The target is a P-II family nitrogen regulator, with the sequence: MKKLEAILRTEKMPVVKEKLRQMGIGGMTISNVSGWSKQRELHLQWRGQPVAYDLLPRIKFEIAVPDSMTDSVIQAIIEAARTGEHGDGIIFISNIEQSVNIATLDKGDKSFT

The starting binder is a nanobody, numbered sequentially and not by an antibody scheme: EVQLVESGGGVVQPGRSLRLSCAASGFTFRKYFMHWVRQAPGKGLEWIGNISDEGDSVYNPSLKSLVTISRDDSTNTLYLQMNSLRAEDTAIYYCARYEVDFNFQEYWGKGTLVTVSS

Predicted complex (target, then binder):
Amino acid sequence: MKKLEAILRTEKMPVVKEKLRQMGIGGMTISNVSGWSKQRELHLQWRGQPVAYDLLPRIKFEIAVPDSMTDSVIQAIIEAARTGEHGDGIIFISNIEQSVNIATLDKGDKSFT
Amino acid sequence: EVQLVESGGGVVQPGRSLRLSCAASGFTFRKYFMHWVRQAPGKGLEWIGNISDEGDSVYNPSLKSLVTISRDDSTNTLYLQMNSLRAEDTAIYYCARYEVDFNFQEYWGKGTLVTVSS
């Protein structure tokens, strides 16, 4: 099982959420975050004076996916969120060794019939 | 206990169609998304698609025109219709029930082998 952390443009939240729901992702954590990158430091002018804006608002999705779906879910997120411009975001992919459901105490183990 | 049993595999000629079945028991079938996954020899797992509890399907885009997933909630049976089969469709085909919410439970059948050859 993989954990996906997708940091995306805020306006892409609804289309990405709906795509993941259709793929059978029944639980996701969505948070408002701030992003910084050296190449994305924004310089604006306000009343003729330069203003540096260091942080950009982003949306973060955290989901767990089966290993068999990981590539398909990644592609779905890219298709829904990509503009082709700098600042589209990043997906971090990590292994989940174990999960525990707090209500049921179930662990996220595979079961073969 | 949850059981998933695939059937309908075998040797089939290129260009033919095949329908696989998955018999489900030990859970309330109609409440769950159901999935098909395949593994070709020497390859990783490839997600084929799913069907929701409401009967809506999502497919892997590379397979979308070649497959149809359906379900019969009265018989607790999941189906995979495959058309225009090619040698590269040779694989073990699995049905699976994922709990891809905060339960993270995966239930798999043992699979059924499909061999596409003349």

Every structure and every verdict on binding below comes from computation, not measurement.

## Mutant 1: Gln105→Arg

Gln105, in the binder's CDR3, hydrogen-bonds to the backbone of target Lys107. The model's output for Gln105→Arg is improved binding to the target. The arginine gives up that bond and lies against target Asp106, forming a salt bridge that probably accounts for the gain. This mutant becomes the baseline.

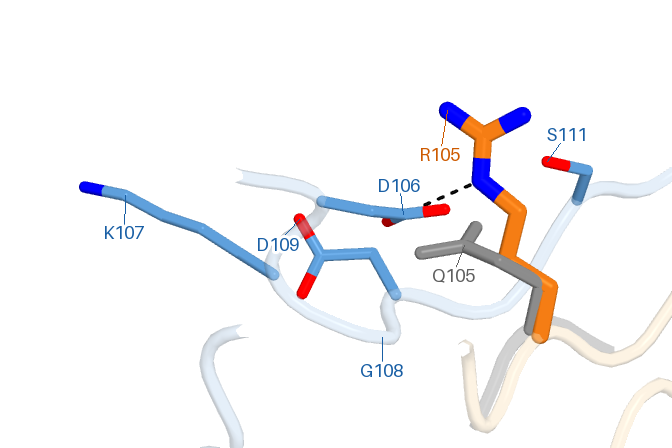
Gln105→Arg beside target Asp106 and Lys107, with the old side chain in gray, the new one in orange and target residues in blue. Dashes in these pictures mark polar contacts in a single prediction; a bond that most other predictions lack is treated as absent in the text.

## Mutant 2: Arg105→Phe

The binder's new Arg105, paired with target Asp106, is replaced by phenylalanine. Following this mutation, the binder is predicted to bind far more weakly. The ring still touches Asp106 but cannot form a salt bridge, which suggests that the carboxylate needs a polar partner. Arg105 stays.

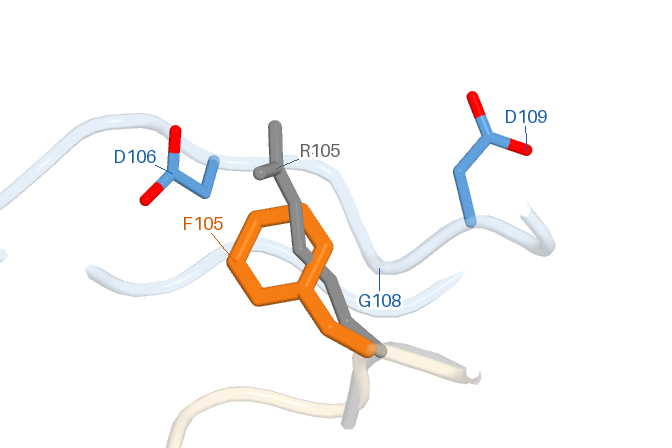
Arg105→Phe with target Asp106, Gly108 and Asp109.

## Mutant 3: Phe102→Thr

Phe102 of CDR3 rests on target Gly27, and its backbone hydrogen-bonds to target Asn101. What is modeled here is Phe102→Thr, and it appears to leave binding essentially unaffected. Threonine loses the Gly27 contact but keeps the backbone bond, so the ring seems to contribute little. The baseline is unchanged.

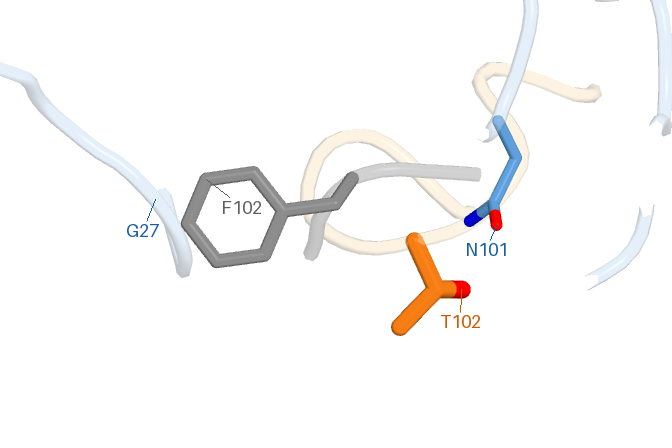
Phe102→Thr near target Gly27 and Asn101.

## Mutant 4: Phe33→Gln

In CDR1, Phe33 lies against target Gly24. With Phe33→Gln, the predicted association deteriorates sharply. Glutamine hydrogen-bonds to the Gly24 backbone, while binder Val100 loses contact with target Ile25. Glycine leaves the main chain exposed, and a flat ring covering it is apparently worth more than a flexible polar contact. Phe33 is retained.

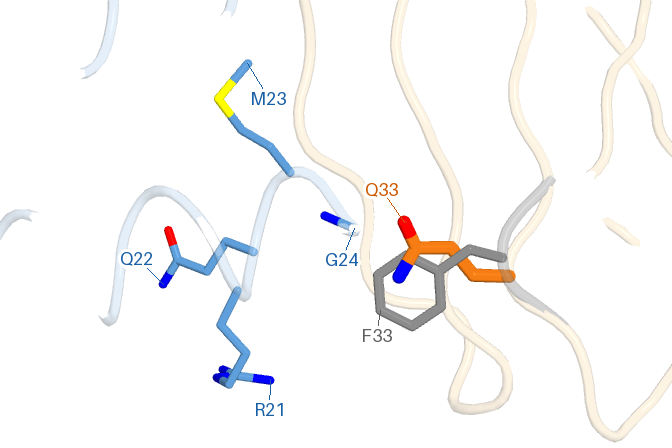
Phe33→Gln beside the target segment from Arg21 to Gly24.

## Mutant 5: Tyr98→Phe

Tyr98 of CDR3 sits against target Pro66 and Met69 and hydrogen-bonds to target Ser68. Our model suggests that Tyr98→Phe enhances recognition of the target. The ring keeps its nonpolar contacts without the bond, and binder Asn50 now packs against target Met23. The hydroxyl may have cost more to strip of water than its bond repaid. Phe98 joins the baseline.

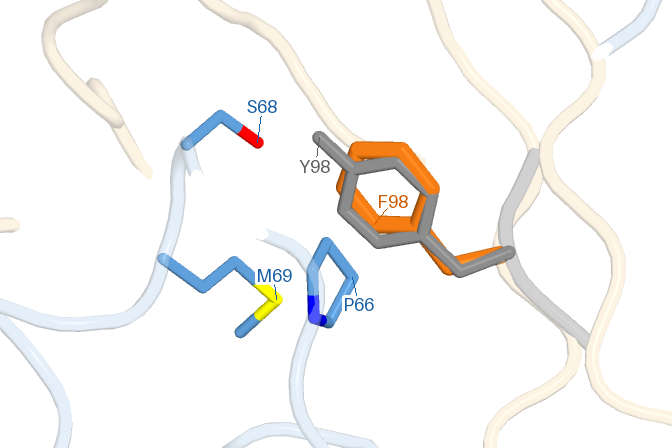
Tyr98→Phe with target Pro66, Ser68 and Met69.

## Mutant 6: Val100→Leu

Val100 of CDR3 touches target Ile25 and Pro66 and shares a backbone hydrogen bond with target Gly27. For Val100→Leu, the model returns improved binding. Leucine preserves these interactions and adds a backbone bond to target Gly26, while binder Phe102 reaches target Met28. The longer side chain seems to seat the loop better along the target's main chain. Leu100 is carried forward.

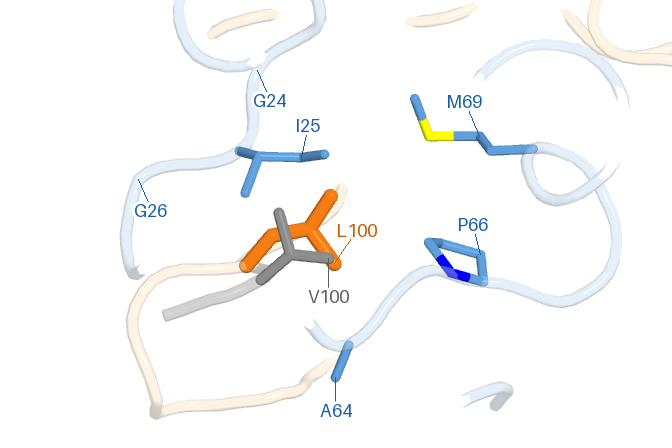
Val100→Leu among target Ile25, Gly26 and Pro66.

## Mutant 7: Asp101→Pro

The neighboring binder residue, Asp101, contacts target Gly26. Following Asp101→Pro, the binder is expected to bind more weakly. Proline touches target Gly26 and Gly27, but binder Leu100 loses target Ile25 and its backbone bond to Gly27, and binder Phe102 leaves target Met28. Proline's constrained backbone probably pulls the loop out of register. Asp101 remains.

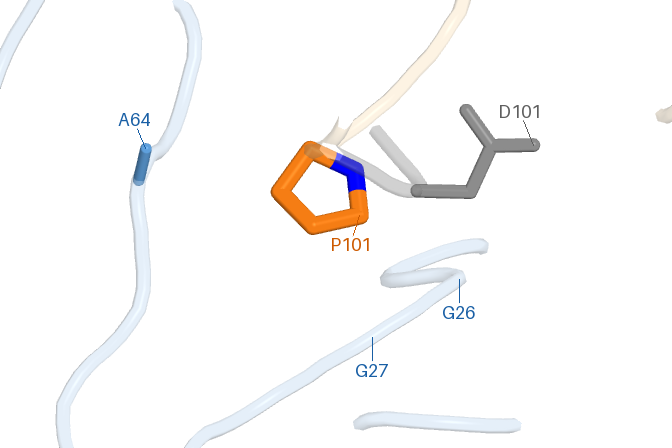
Asp101→Pro near target Gly26, Gly27 and Ala64.

## Mutant 8: Phe102→Ile and Asn103→Phe

Binder Phe102 covers target Gly27 and Met28 and bonds through its backbone to target Asn101, while binder Asn103 hydrogen-bonds to target Asn101 and Thr104. Phe102→Ile and Asn103→Phe are modeled together, and they appear to impair binding. Ile102 has no stable contact, and Phe103 only grazes Asn101. Binder Leu4, Phe104 and Arg105 also lose contacts with target Thr113, Ser99 and Asp106, respectively. Removing the asparagine's hydrogen bonds is a plausible cause, although neither mutation is isolated. Both are set aside.

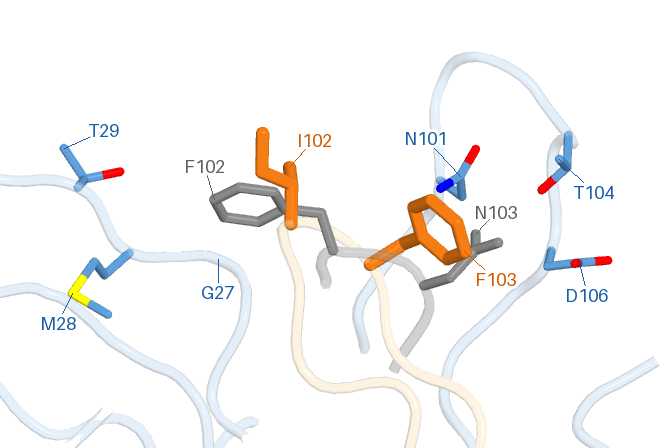
Phe102→Ile and Asn103→Phe with target Gly27, Met28, Asn101 and Thr104.

## Mutant 9: Phe98→Leu

The binder's Phe98 spans target Pro66 and Met69. With Phe98→Leu, the modeled association seems to deteriorate greatly. Leucine reaches only Met69, and new contacts from binder Leu100 to target Gly24 and Met69 do not compensate. The likely deficit is the aromatic face against proline, generally a favorable pairing. The baseline keeps Phe98.

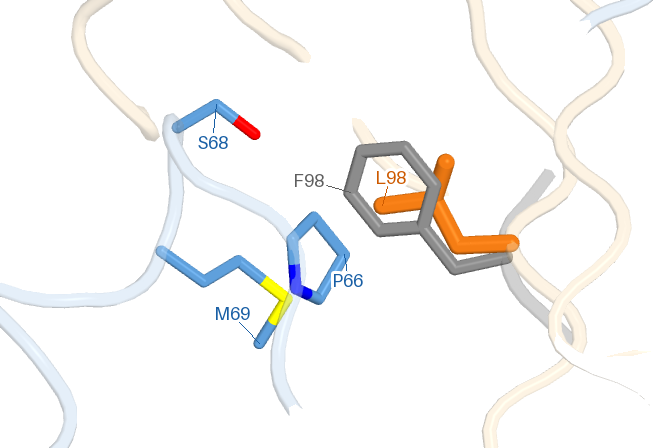
Phe98→Leu beside target Pro66, Ser68 and Met69.

## Mutant 10: Phe104→Glu

Phe104 of CDR3 nestles against target Met1, Ala64 and Ser99. Our model suggests that Phe104→Glu severely hinders recognition. The mutant cannot be placed reliably on the target, so its contacts are unknown, but burying a charge on this largely nonpolar patch would presumably be costly. The mutation is dropped.

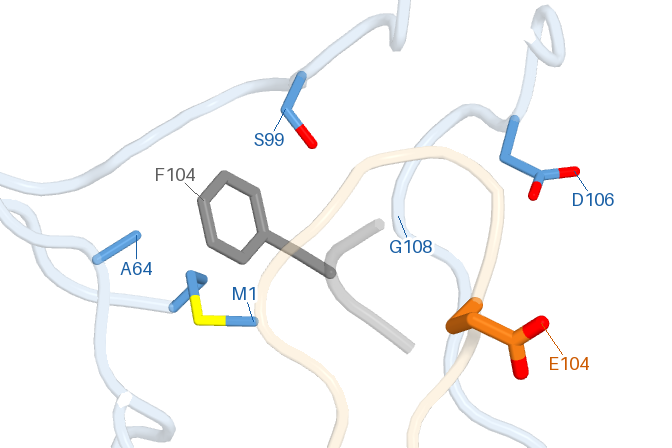
Phe104→Glu, superimposed on the baseline's pose, near target Met1, Ala64 and Ser99.

## Mutant 11: Phe102→Ser

Serine replaces binder Phe102, whose ring lies over target Gly27 and Met28. The computed result is essentially unaltered binding. The ring's contacts disappear, as does that of binder Phe104 with target Ser99, while binder Leu100 gains target Met1. As with threonine, the backbone bond to target Asn101 survives and may be what matters here. The baseline stands.

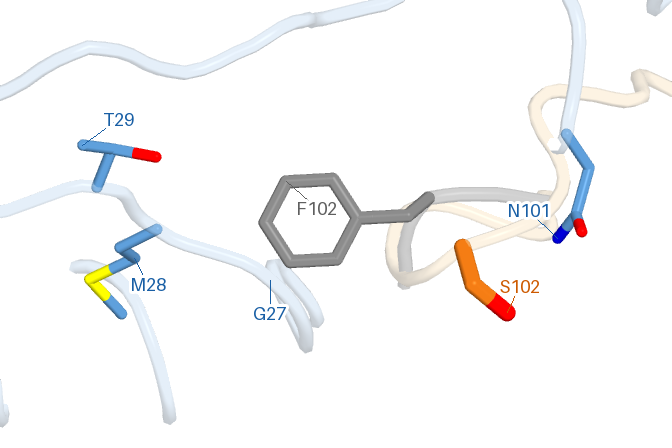
Phe102→Ser with target Gly27, Met28 and Asn101.

## Mutant 12: Asp101→Gln and Arg105→Tyr

Binder Asp101 touches target Gly26, and binder Arg105 forms the salt bridge with target Asp106. Following Asp101→Gln and Arg105→Tyr, the binder is predicted to bind more weakly. Gln101 still meets Gly26, whereas Tyr105 shifts to target Gly108 and Asp109. Binder Leu100 gains target Met1, and binder Phe104 a backbone bond to Asp109, but binder Phe102 loses its packing and binder Asn103 its bond to target Thr104. Abandoning Asp106 may explain the decline, though the mutations cannot be separated. Neither is kept.

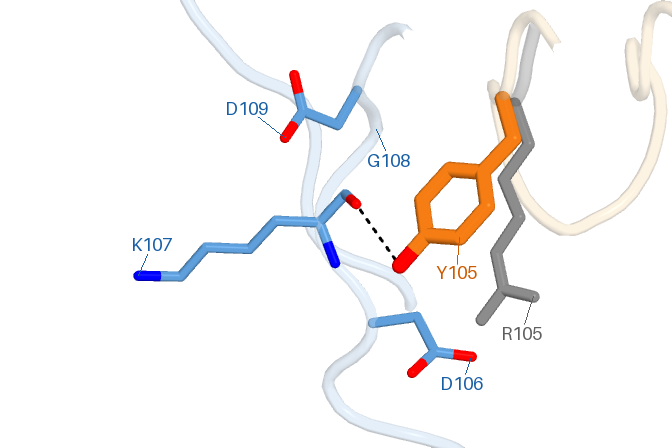
Arg105→Tyr beside the target segment from Asp106 to Asp109.

## Mutant 13: Phe98→Met

Binder Phe98 contacts target Pro66 and Met69. The mutation modeled in this case is Phe98→Met, and it appears to impair binding. Like leucine at this position, methionine holds Met69 but loses Pro66, while binder Leu100 picks up target Gly24 and Met69. Hydrophobicity alone seems no substitute for the ring, and Phe98 stays.

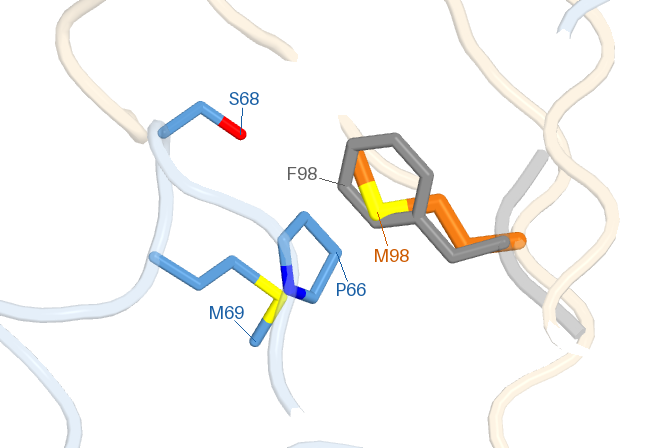
Phe98→Met near target Pro66, Ser68 and Met69.

## Mutant 14: Asn103→Trp

Binder Asn103 hydrogen-bonds to target Asn101 and Thr104. With Asn103→Trp, the computed association worsens markedly. Tryptophan leans on Asn101 without those bonds, and binder Phe104, Arg105 and Lys110 lose packing against target Ser99, Asp106 and Thr113, respectively. This polar site probably suits a small amide and cannot accept bulk without disturbing its neighbors. Asn103 is retained.

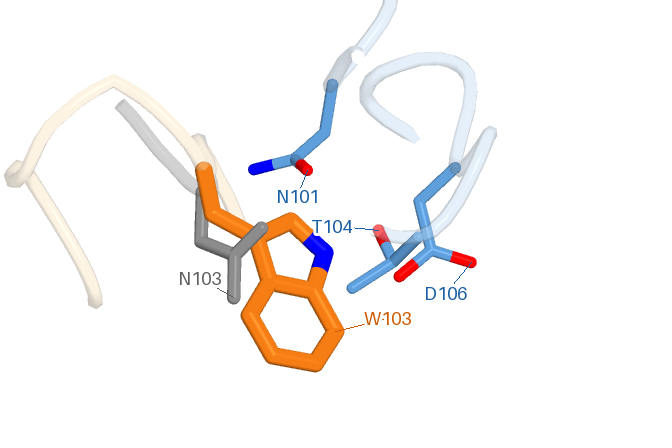
Asn103→Trp with target Asn101, Thr104 and Asp106.

## Mutant 15: Phe104→Ala

Alanine removes the ring that binder Phe104 sets against target Met1, Ala64 and Ser99. Our model suggests that this hinders recognition. Only the Met1 contact remains, and binder Phe102 and Asn103 lose hydrogen bonds to target Asn101 and Thr104, respectively. The ring seems both to fill the patch and to steady the adjacent loop. The baseline is unchanged.

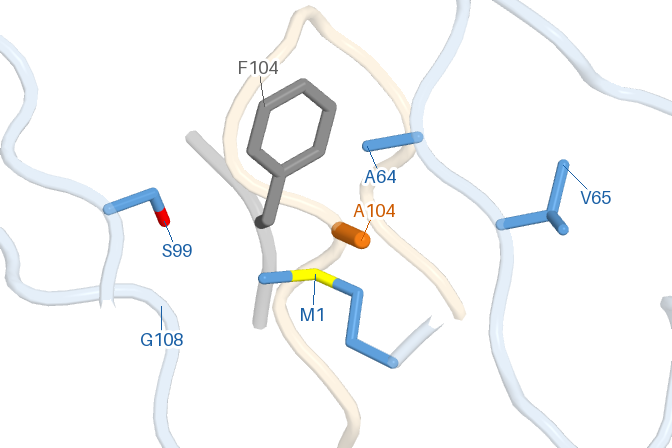
Phe104→Ala among target Met1, Ala64 and Ser99.

## Mutant 16: Asn50→Tyr

In CDR2, Asn50 hydrogen-bonds to the backbone of target Gln22 and Met23 and rests against the latter. The model's output for Asn50→Tyr is greatly impaired binding. No trustworthy arrangement of the complex emerges, so contacts cannot explain the result. Tyrosine may simply be too large for a position so near the target's main chain. Asn50 remains.

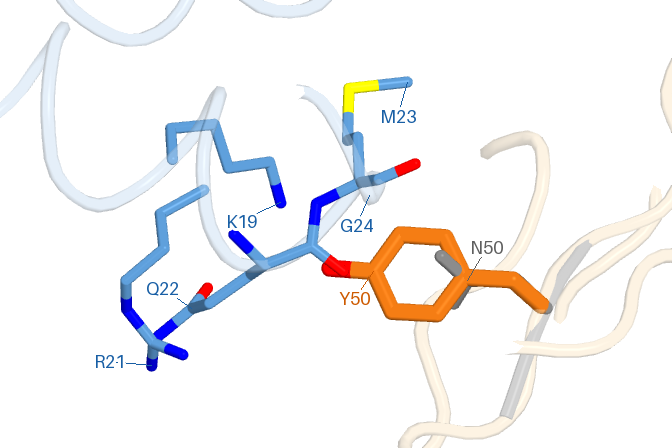
Asn50→Tyr, superimposed on the baseline's pose, beside target Gln22, Met23 and Gly24.

## Mutant 17: Leu100→Glu and Tyr107→Leu

Binder Leu100 contacts target Ile25 and Pro66 and pairs with the backbone of target Gly26 and Gly27, while binder Tyr107 touches target Ser111. Following Leu100→Glu and Tyr107→Leu, binding is expected to be much weaker. Leu107 keeps the Ser111 contact, but Glu100 merely brushes target Gly24 and Gly26. Binder Asn50 and Asp101 lose packing, and target Thr113 trades a hydrogen bond with binder Trp108 for one with binder Lys110. Charge at a hydrophobic site is the likelier cause, though neither mutation is tested alone. Both are dropped.

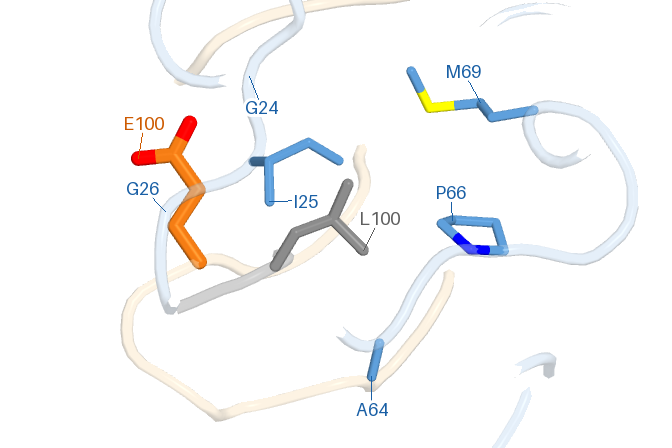
Leu100→Glu among target Gly24, Ile25, Gly26 and Pro66.

## Mutant 18: Phe102→Glu

Binder Phe102 lies across target Gly27 and Met28. What is modeled is Phe102→Glu, and it appears to leave binding about the same. The ring's packing goes, and binder Asn50, Asn103 and Phe104 shed contacts with target Met23, Thr104 and Ser99, respectively. The backbone bond to target Asn101 persists, though the contacts do not explain why the other losses cost so little. The baseline keeps Phe102.

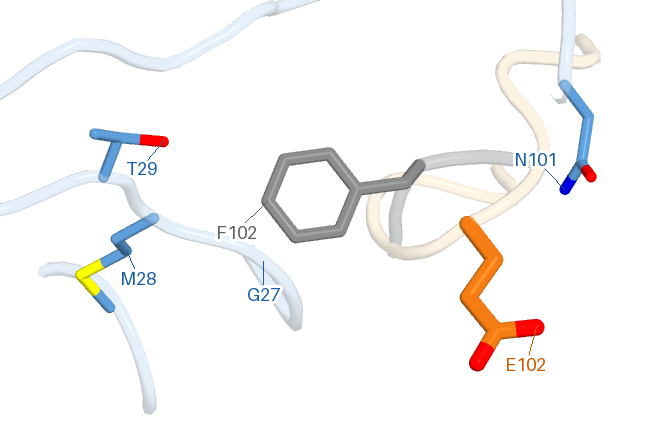
Phe102→Glu near target Gly27, Met28 and Asn101.

## Mutant 19: Phe104→Tyr and Arg105→Asn

Binder Phe104 sits on target Met1, Ala64 and Ser99, and binder Arg105 pairs with target Asp106. With Phe104→Tyr and Arg105→Asn, the predicted association improves. Tyr104 packs only against Ala64 but adds a backbone bond to target Asp109. Asn105 hydrogen-bonds to Asp106 and to the Asp109 backbone, while binder Tyr107 leaves target Ser111. This network may more than replace the salt bridge, although the gain cannot be assigned to either mutation alone. Both enter the baseline.

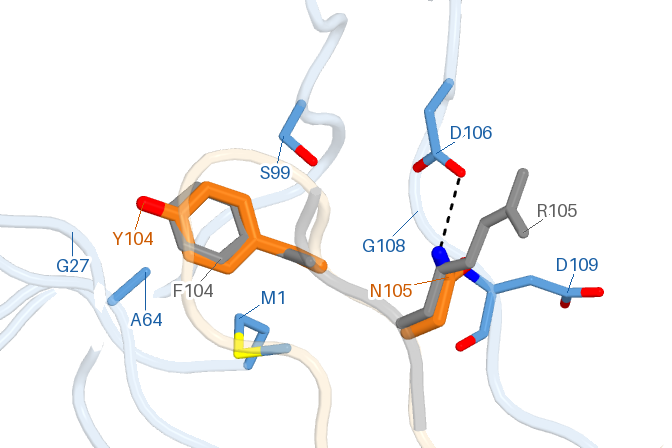
Phe104→Tyr and Arg105→Asn with target Ala64, Asp106 and Asp109.

## The final design and the target's preferences

Mutant 19 is the best design overall and is predicted to bind far better than the starting nanobody, from which it differs by Tyr98→Phe, Val100→Leu, Phe104→Tyr and Gln105→Asn.

Its sequence is: EVQLVESGGGVVQPGRSLRLSCAASGFTFRKYFMHWVRQAPGKGLEWIGNISDEGDSVYNPSLKSLVTISRDDSTNTLYLQMNSLRAEDTAIYYCARFELDFNYNEYWGKGTLVTVSS

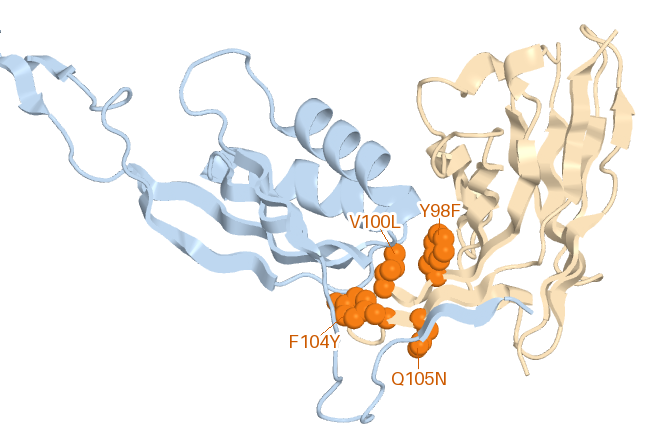
The final complex, with the target in pale blue, the binder in pale orange and the side chains that differ from the start as orange spheres.

The predictions favor a CDR3 that combines nonpolar anchors with backbone hydrogen bonding. Binder position 98 does best with phenylalanine against target Pro66 and Met69, position 100 with leucine against target Ile25 and Pro66, and position 104 with an aromatic ring over target Ala64. The polar sites prefer asparagine at binder position 103, facing target Asn101 and Thr104, and a partner for target Asp106 at position 105, either arginine or, alongside Tyr104, asparagine. Binder position 102 is permissive, accepting threonine, serine or glutamate with its backbone bond intact.

Outside CDR3, the predictions favor keeping binder Phe33 over target Gly24 and binder Asn50 against the backbone of target Gln22 and Met23. Binder Trp47, Glu106 and Trp108 also make extensive modeled contacts, but no mutant tests them.

The changes to avoid, on these predictions, are loss of the ring at binder positions 33, 98 or 104, bulky aromatics at 50, 103 or 105, proline at 101, and a negative charge at 104 or, probably, at 100.